# A minibinder against the nitrite reductase small subunit NirD

The starting design was an 84-residue minibinder that laid its second and third helices across a patch of strands and loops on NirD, the small subunit of a nitrite reductase from Actinomycetota. All structures here were computed, and every verdict on binding came from a prediction about the interface, with nothing measured.

Target sequence: MIEVCAVDDVPLGEGRAATVAQRRIAIFHADSGWYALEDGCPHLGGPLSDGILADHCVVCPLHDRRFDLASGEALTDGEGVTAHRVEVRGDRVCVELAPARALASAA

Starting binder: GHHVLIFNLRLAGRPLVLPFRAARASDLANPNALLAFVKREREKRFGDPDDLEPGSREYREWEEFSRQAFAVIRNTLRRVREAR

Predicted starting complex, target first:
């Protein structure tokens, strides 16, 4: 697990972008808990960290794509995004990055 | 009605003011209601974004509209949460 930020850096109902191990991710503080996704929307790379939390998904600012916060599954047309594990330890937000699938695929 | 949220946007330096009028105050705190309004107003102005050429002026204004409108929604929802 990699420490990313303080809990207070991400207010309830909001998202924040962070770079973790050279990967750009979005951290979300939802009513149901904490979530992390790759930050770039697959369609045009729009930052999911600037999206709107609604129900159990984030809505991308570009093209209104919706992604499940826990799984990263696309709830609209198109590809999903990678979801990462999040754990709050004290007042710190920590992330365990999913395996680097792009590197594995390229092999 | 009596419940209005004003979207004060700027596109290419020009103001664009969009009133969201809700029948119930709870709709001003409802992410899906706010998103539906933005989607309708954006479609009125730009049509289907898949018909816009990436890199064009129209596409860039569509992006400006989207980014700014989403910021208004985020700030509005944050204010509602903080008031509770």
């Amino acid at each position: 697990m990699i420490e990313v930020c303080a809990v207070d850096d991400v207010p309830l109902g909001e998202g924040r972008a962070a770079t973790v191990a050279q990967r750009r991710i979005a951290i979300f503080h939802a009513d149901s808990g904490w979530y992390a996704l790759e930050d770039g929307c697959p369609h045009l790379g729009g930052p999911l960290s600037d999206g709107i939390l609604a129900d159990h998904c984030v809505v991308c600012p570009l093209h209104d794509r919706r992604f499940d916060l826990a799984s990263g599954e696309a709830l609209t047309d198109g590809e999903g995004v990678t979801a990462h594990r999040v754990e709050v330890r004290g007042d710190r937000v920590c992330v365990e990055l999913a395996p680097a699938r792009a590197l594995a695929s390229a092999a | 009605g009596h419940h209005v949220l004003i979207f004060n946007l700027r596109l290419a330096g020009r103001p664009l003011v969009l009133p969201f009028r809700a029948a119930r105050a709870s709709d001003l705190a409802n992410p899906n209601a706010l998103l539906a309004f933005v989607k309708r107003e954006r479609e009125k102005r730009f049509g289907d974004p898949d018909d816009l050429e990436p890199g064009s002026r129209e596409y860039r204004e569509w992006e400006e509209f989207s980014r700014q409108a989403f910021a208004v929604i985020r700030n509005t929802l944050r204010r509602v949460r903080e008031a509770r």

In the middle of the interface, binder L35, F70 and I73 covered a hydrophobic patch around target I52, V59 and P61. On one side, binder P49, Y59, W62 and E63 met the target loops bearing L44, L62 and H63. On the other, binder R74, R78 and R81 reached target D50 and the stretch from L12 to E14. Helix 2 added polar links, from N32 to target D55 and R66 and from R42 to target D64.

Each candidate was built on the best design up to that point, called the reference, and compared with it. Swaps always name binder residues.

## The central patch around target I52 and V59

L35→I was predicted to be deleterious. Both side chains rested on target I52 and V59 from helix 2, and binder K39 even gained a contact with target D64, so the contacts did not explain the loss. Isoleucine branches closer to the backbone and may have fitted the helix or the patch less comfortably. Leucine stayed.

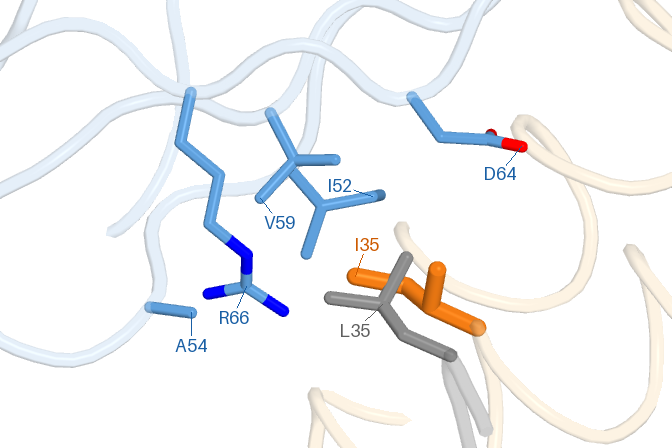
L35→I beside target I52 and V59, with the old side chain in gray, the new one in orange and target residues in blue. Only one of the repeated predictions is pictured each time, with dashes for its possible hydrogen bonds; a bond that most other predictions lack is treated as absent in the text.

The prediction for F70→V was damaging. From helix 3, the phenylalanine ring had spanned target G51, I52, V59, C60 and P61, whereas valine reached only I52 and P61. Binder R74 also lost its packing against target D50. Valine was probably too small to cover this broad surface, and the reference kept its ring.

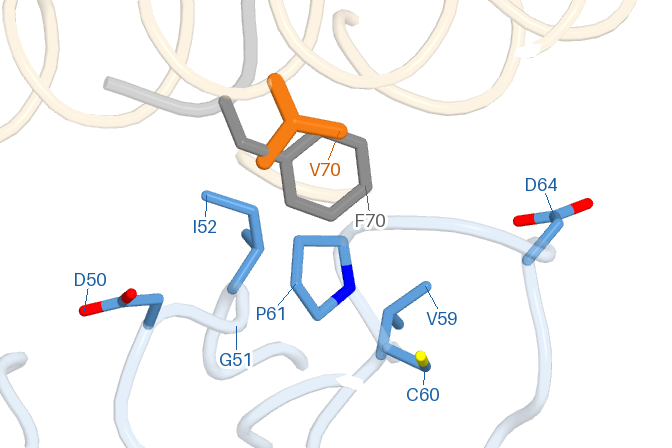
F70→V among target G51, I52, V59, C60 and P61.

Combining N32→Y/L35→M/Y59→I gave a candidate predicted to be deleterious. On helix 2, tyrosine kept the hydrogen bond to target D55 and leaned on A54, but lost the asparagine's bond to target R66. Methionine touched target I52 and V59 much as leucine had. On helix 3, the shorter isoleucine gave up the contact that Y59 had made with target L44. Either loss could have mattered, and none of the swaps was retained.

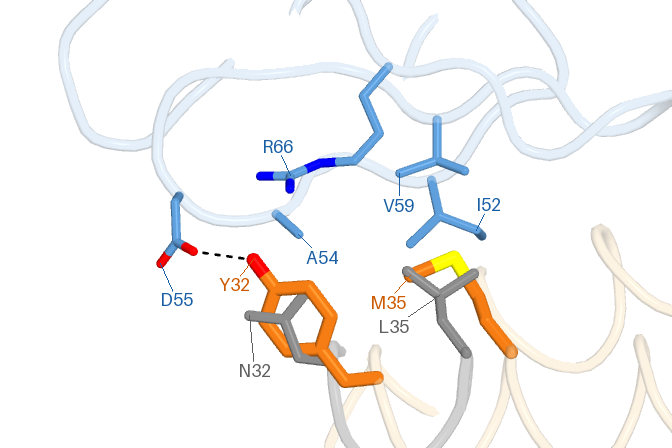
N32→Y and L35→M with target I52, A54, D55, V59 and R66.

## Helix 3 and the edges of the site

R74→I/L77→F/R81→F was predicted to be severely damaging. In the reference, R74 lay along target D50 and I52 and hydrogen-bonded to the D50 backbone, while L77 only grazed I52. R81 lay over target L12 and G13, bonded to the L12 backbone and formed a salt bridge with E14. The candidate could not be placed reliably on the target, so its contacts were unknown. Hydrophobic side chains could not have supplied the arginines' polar bonds, a plausible reason for the drop. The set was discarded.

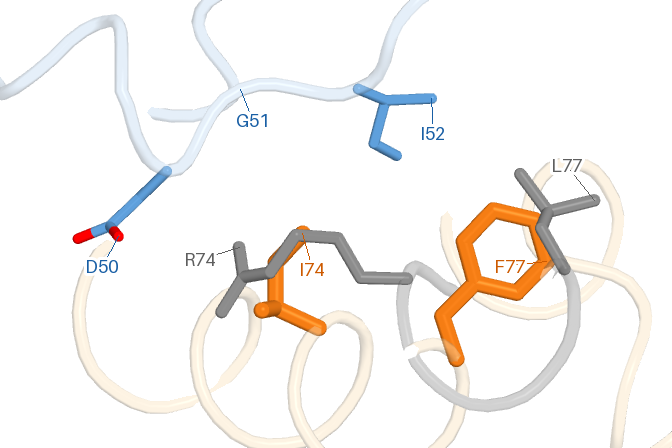
R74→I and L77→F near target D50, G51 and I52.

Q68→N was predicted to be neutral. Neither amide made a lasting contact with the target from this position on helix 3, so shortening the side chain had little to disturb. The reference was unchanged.

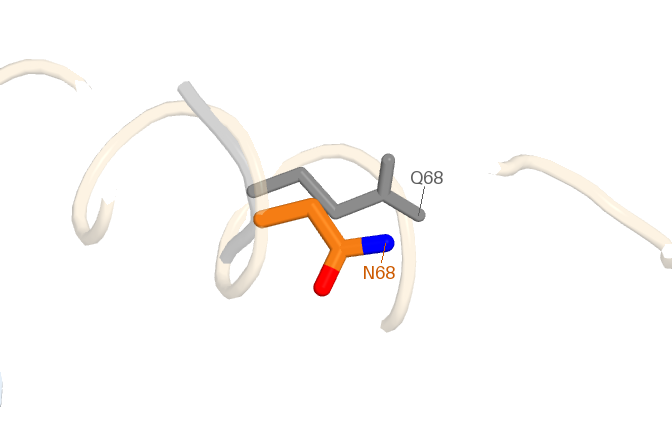
Q68→N, with no target residue near enough to be drawn.

For P49→R/L77→V/R78→K, the predicted effect was strongly deleterious. The loop proline had rested against target H63. Arginine hydrogen-bonded to that residue's backbone instead, but brought its positive charge close to target R65. Valine lost the light touch of L77 on target I52, lysine only brushed target E14 where R78 had formed a salt bridge, and binder R81 slipped off target G13. Repulsion at one edge and a loosened grip at the other may both have contributed, and the candidate was dropped.

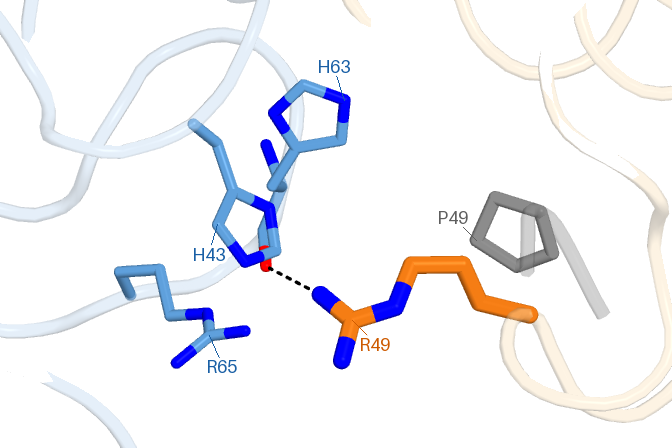
P49→R near target H43, H63 and R65.

L35→M/K39→T/R78→E was predicted to be highly damaging. No trustworthy bound arrangement emerged to compare with the reference, in which L35 sat on the central patch, K39 skimmed target D64 and R78 paired with target E14. Glutamate would have set a negative charge opposite E14, making it a natural suspect, although the other swaps could not be cleared. None was kept.

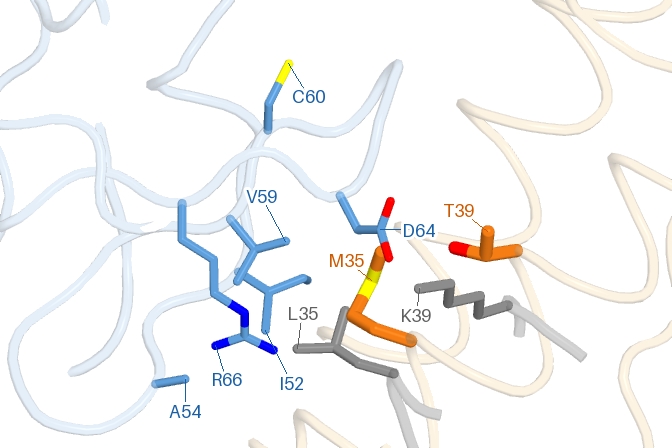
L35→M and K39→T near target I52, V59 and D64.

On its own, R81→L was predicted to be deleterious. Leucine still touched target L12, but the hydrogen bond to its backbone, the contact with G13 and the salt bridge to E14 all disappeared. This end of helix 3 apparently needed the arginine's charged, hydrogen-bonding tip as well as its greasy stem, and R81 remained.

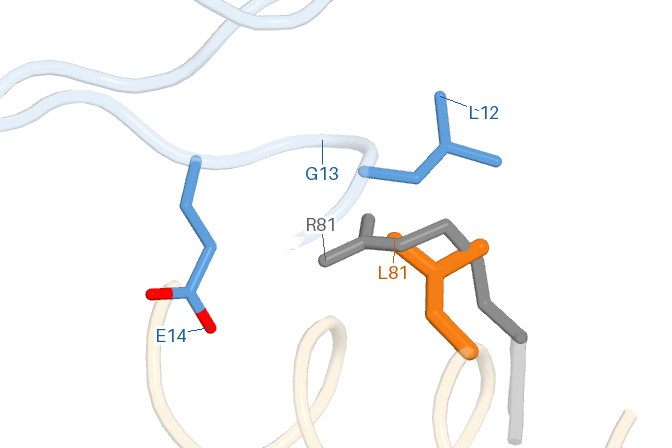
R81→L with target L12, G13 and E14.

## Around target P47, P61 and I52

R67→F was predicted to be beneficial. The arginine on helix 3 had made no persistent contact with the target, while phenylalanine settled against target P47, P61 and L62. Proline rings and leucine make good partners for an aromatic face, so the gain probably came from extending the hydrophobic interface beside binder F70. This candidate became the reference.

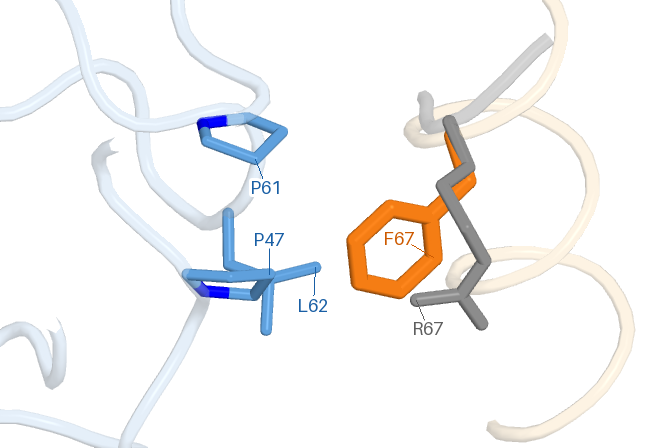
R67→F against target P47, P61 and L62.

The candidate carrying F20→M/I73→M/R84→Q was predicted to be advantageous. Position 20, in the binder's second strand, and position 84, at its C-terminus, did not engage the target before or after. M73 lay against target I52 as isoleucine had, and neighbouring binder L77 now made fuller contact with I52. The flexible methionine may have let helix 3 seat more snugly, but no swap was tested alone and the credit could not be assigned. All three entered the reference.

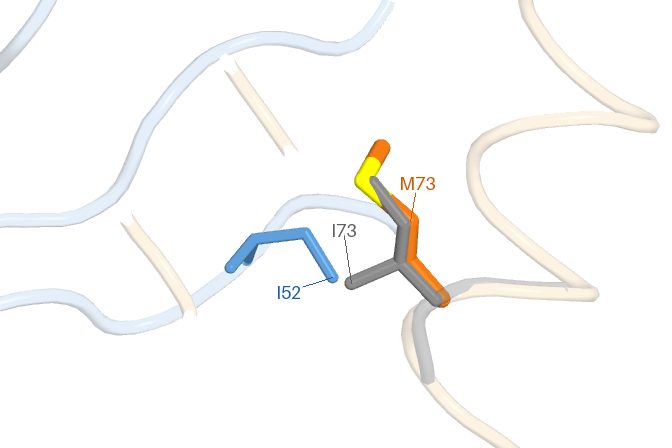
I73→M beside target I52.

## The acidic flanks at target D64 and E14

K39→H/S66→N/L77→T came out as very deleterious in the prediction. In the updated reference, K39 lay against target D64, S66 was just within reach of target P61 and L62, and L77 rested on target I52. The candidate had no dependable position on the target. Losing a positive charge near D64, crowding position 66 or putting a small polar group beside I52 could each have hurt. The reference stood.

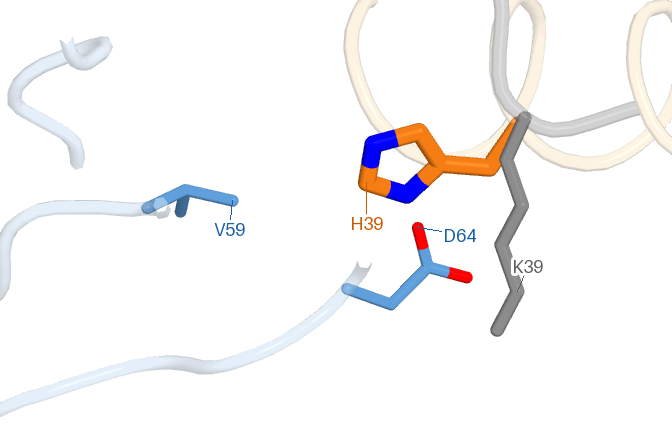
K39→H near target V59 and D64.

The single swap R78→Y was predicted to be severely damaging. Arginine had both lain against target E14 and formed a salt bridge with it, whereas tyrosine made only glancing contact. This isolated the position, and suggested that the charge pair was a major anchor. It also fitted the earlier candidates containing lysine or glutamate here, neither of which showed that bridge. R78 stayed.

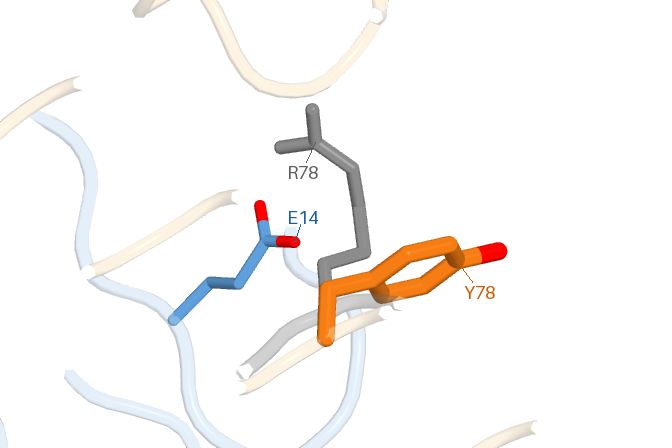
R78→Y opposite target E14.

## The rim at target L44, L62 and H63, and positions elsewhere

W62→F was predicted to be tolerated, with no clear change. Tryptophan on helix 3 had touched target L44, L62 and H63, and the smaller ring kept L62 and H63. The reach to L44 therefore seemed dispensable, but with nothing gained the reference retained tryptophan.

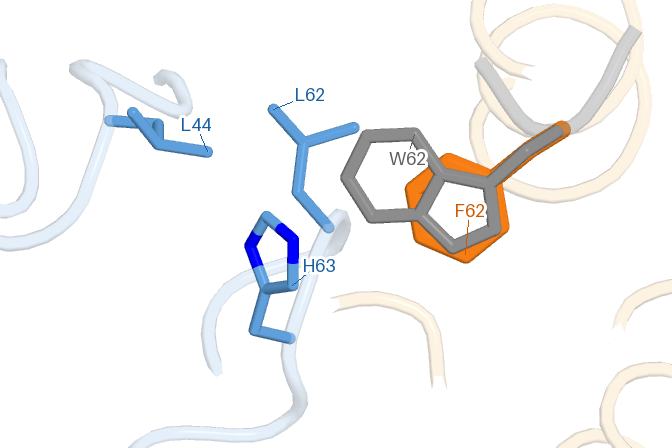
W62→F with target L44, L62 and H63.

A strongly deleterious effect was predicted for L35→V/Y59→I/R74→Y. The bound arrangement was too uncertain to read new contacts from. Valine shortened a side chain serving target I52 and V59, and isoleucine replaced a tyrosine that by then only skimmed target L44. Tyrosine at 74 removed the arginine that bonded to the backbone of target D50. The changes at 35 and 74 looked the likelier causes, though neither was isolated, and the set was rejected.

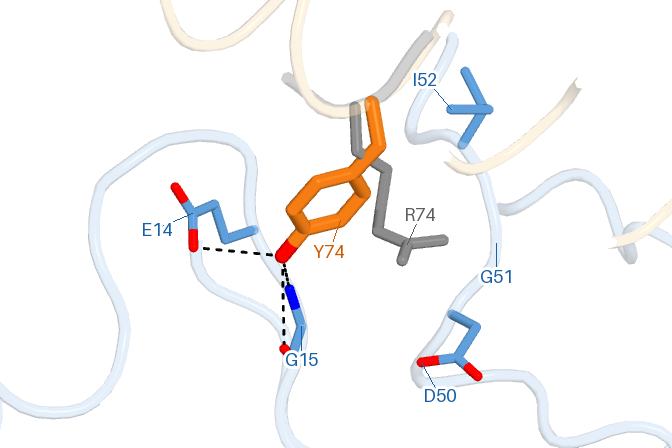
R74→Y near target E14, D50, G51 and I52.

N30→D/P54→I/W62→F was predicted to be neutral. Loop position 30 stayed clear of the target with either side chain. I54, also in a loop, picked up a contact with target L44 that proline had lacked, while F62 again let go of L44 and held target L62 and H63. Since W62→F alone had been neutral, the added contact seemed to be worth little. The reference did not change.

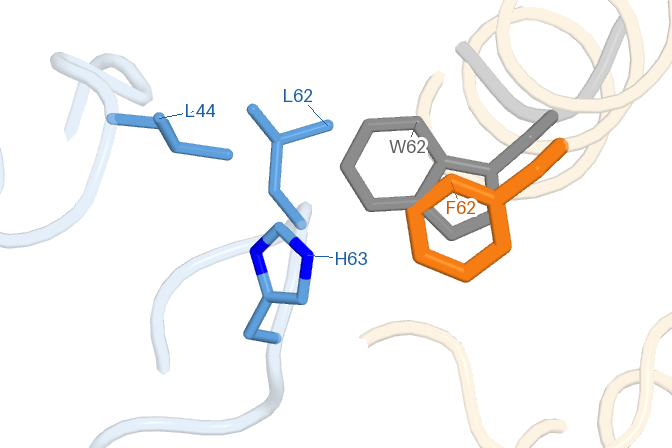
W62→F, one of this candidate's swaps, beside target L44, L62 and H63.

Taken alone, P54→I was also predicted to be neutral. With tryptophan still at binder position 62, isoleucine made no sustained contact with the target, just like the proline. Its earlier touch on target L44 thus appeared to depend on the accompanying swaps. It was not adopted.

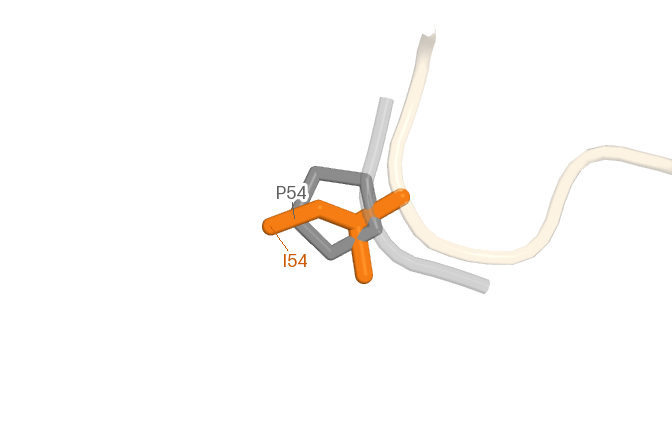
P54→I, with no target residue within drawing range.

A22→E/D51→R/W62→F was predicted to be tolerated, leaving matters about level. The new charges, in the binder's second strand and a loop, stayed away from the target as the original residues had. F62 once more held target L62 and H63 without L44, and the reference remained as it was.

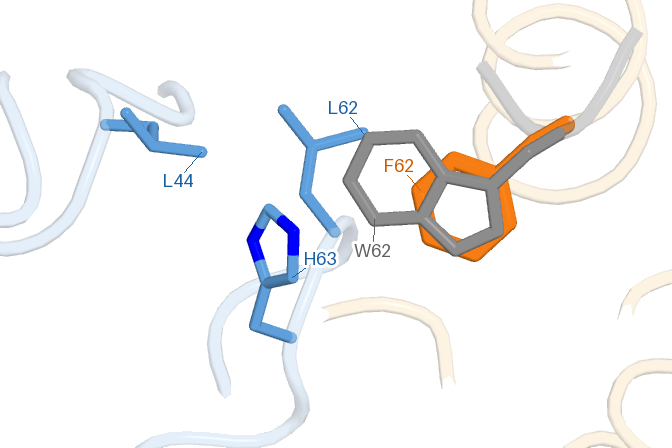
W62→F from this combination, shown with target L44, L62 and H63.

## The resulting complex

The best design overall carried F20→M/R67→F/I73→M/R84→Q. It was predicted to bind far better than the start, and its modelled interface was a confident one.

Final binder: GHHVLIFNLRLAGRPLVLPMRAARASDLANPNALLAFVKREREKRFGDPDDLEPGSREYREWEEFSFQAFAVMRNTLRRVREAQ

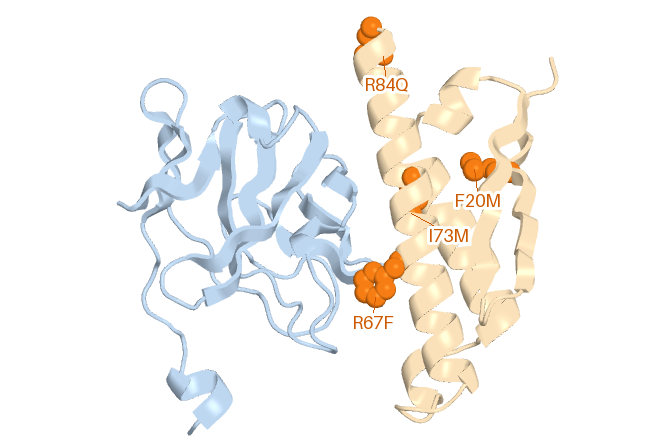
The whole final complex, with the target in pale blue, the binder in pale orange and side chains that differ from the start as orange spheres.

## What NirD wants from a binder

The predictions favored broad hydrophobic cover of the target surface from I52 and V59 across to P47, P61 and L62. On the binder, that meant leucine at 35, a large ring at 70 and phenylalanine at 67, the only swap shown to help by itself. M73 and L77 completed the cover of target I52, although their individual worth was unresolved. At binder position 62, tryptophan and phenylalanine served about equally against target L62 and H63.

Around that core, the predictions favored arginines at binder positions 78 and 81, facing target E14 and the L12 backbone. They also supported keeping R74 against target D50, on evidence from combined swaps only. Binder K39 and R42 met target D64 in the final model, though neither was tested alone.

The changes to avoid were shrinking F70, putting a β-branched residue at 35, replacing the helix 3 arginines that gripped the target and, less certainly, bringing a positive charge close to target R65. Swaps at binder positions 22, 30, 51, 54 and 68 made little predicted difference.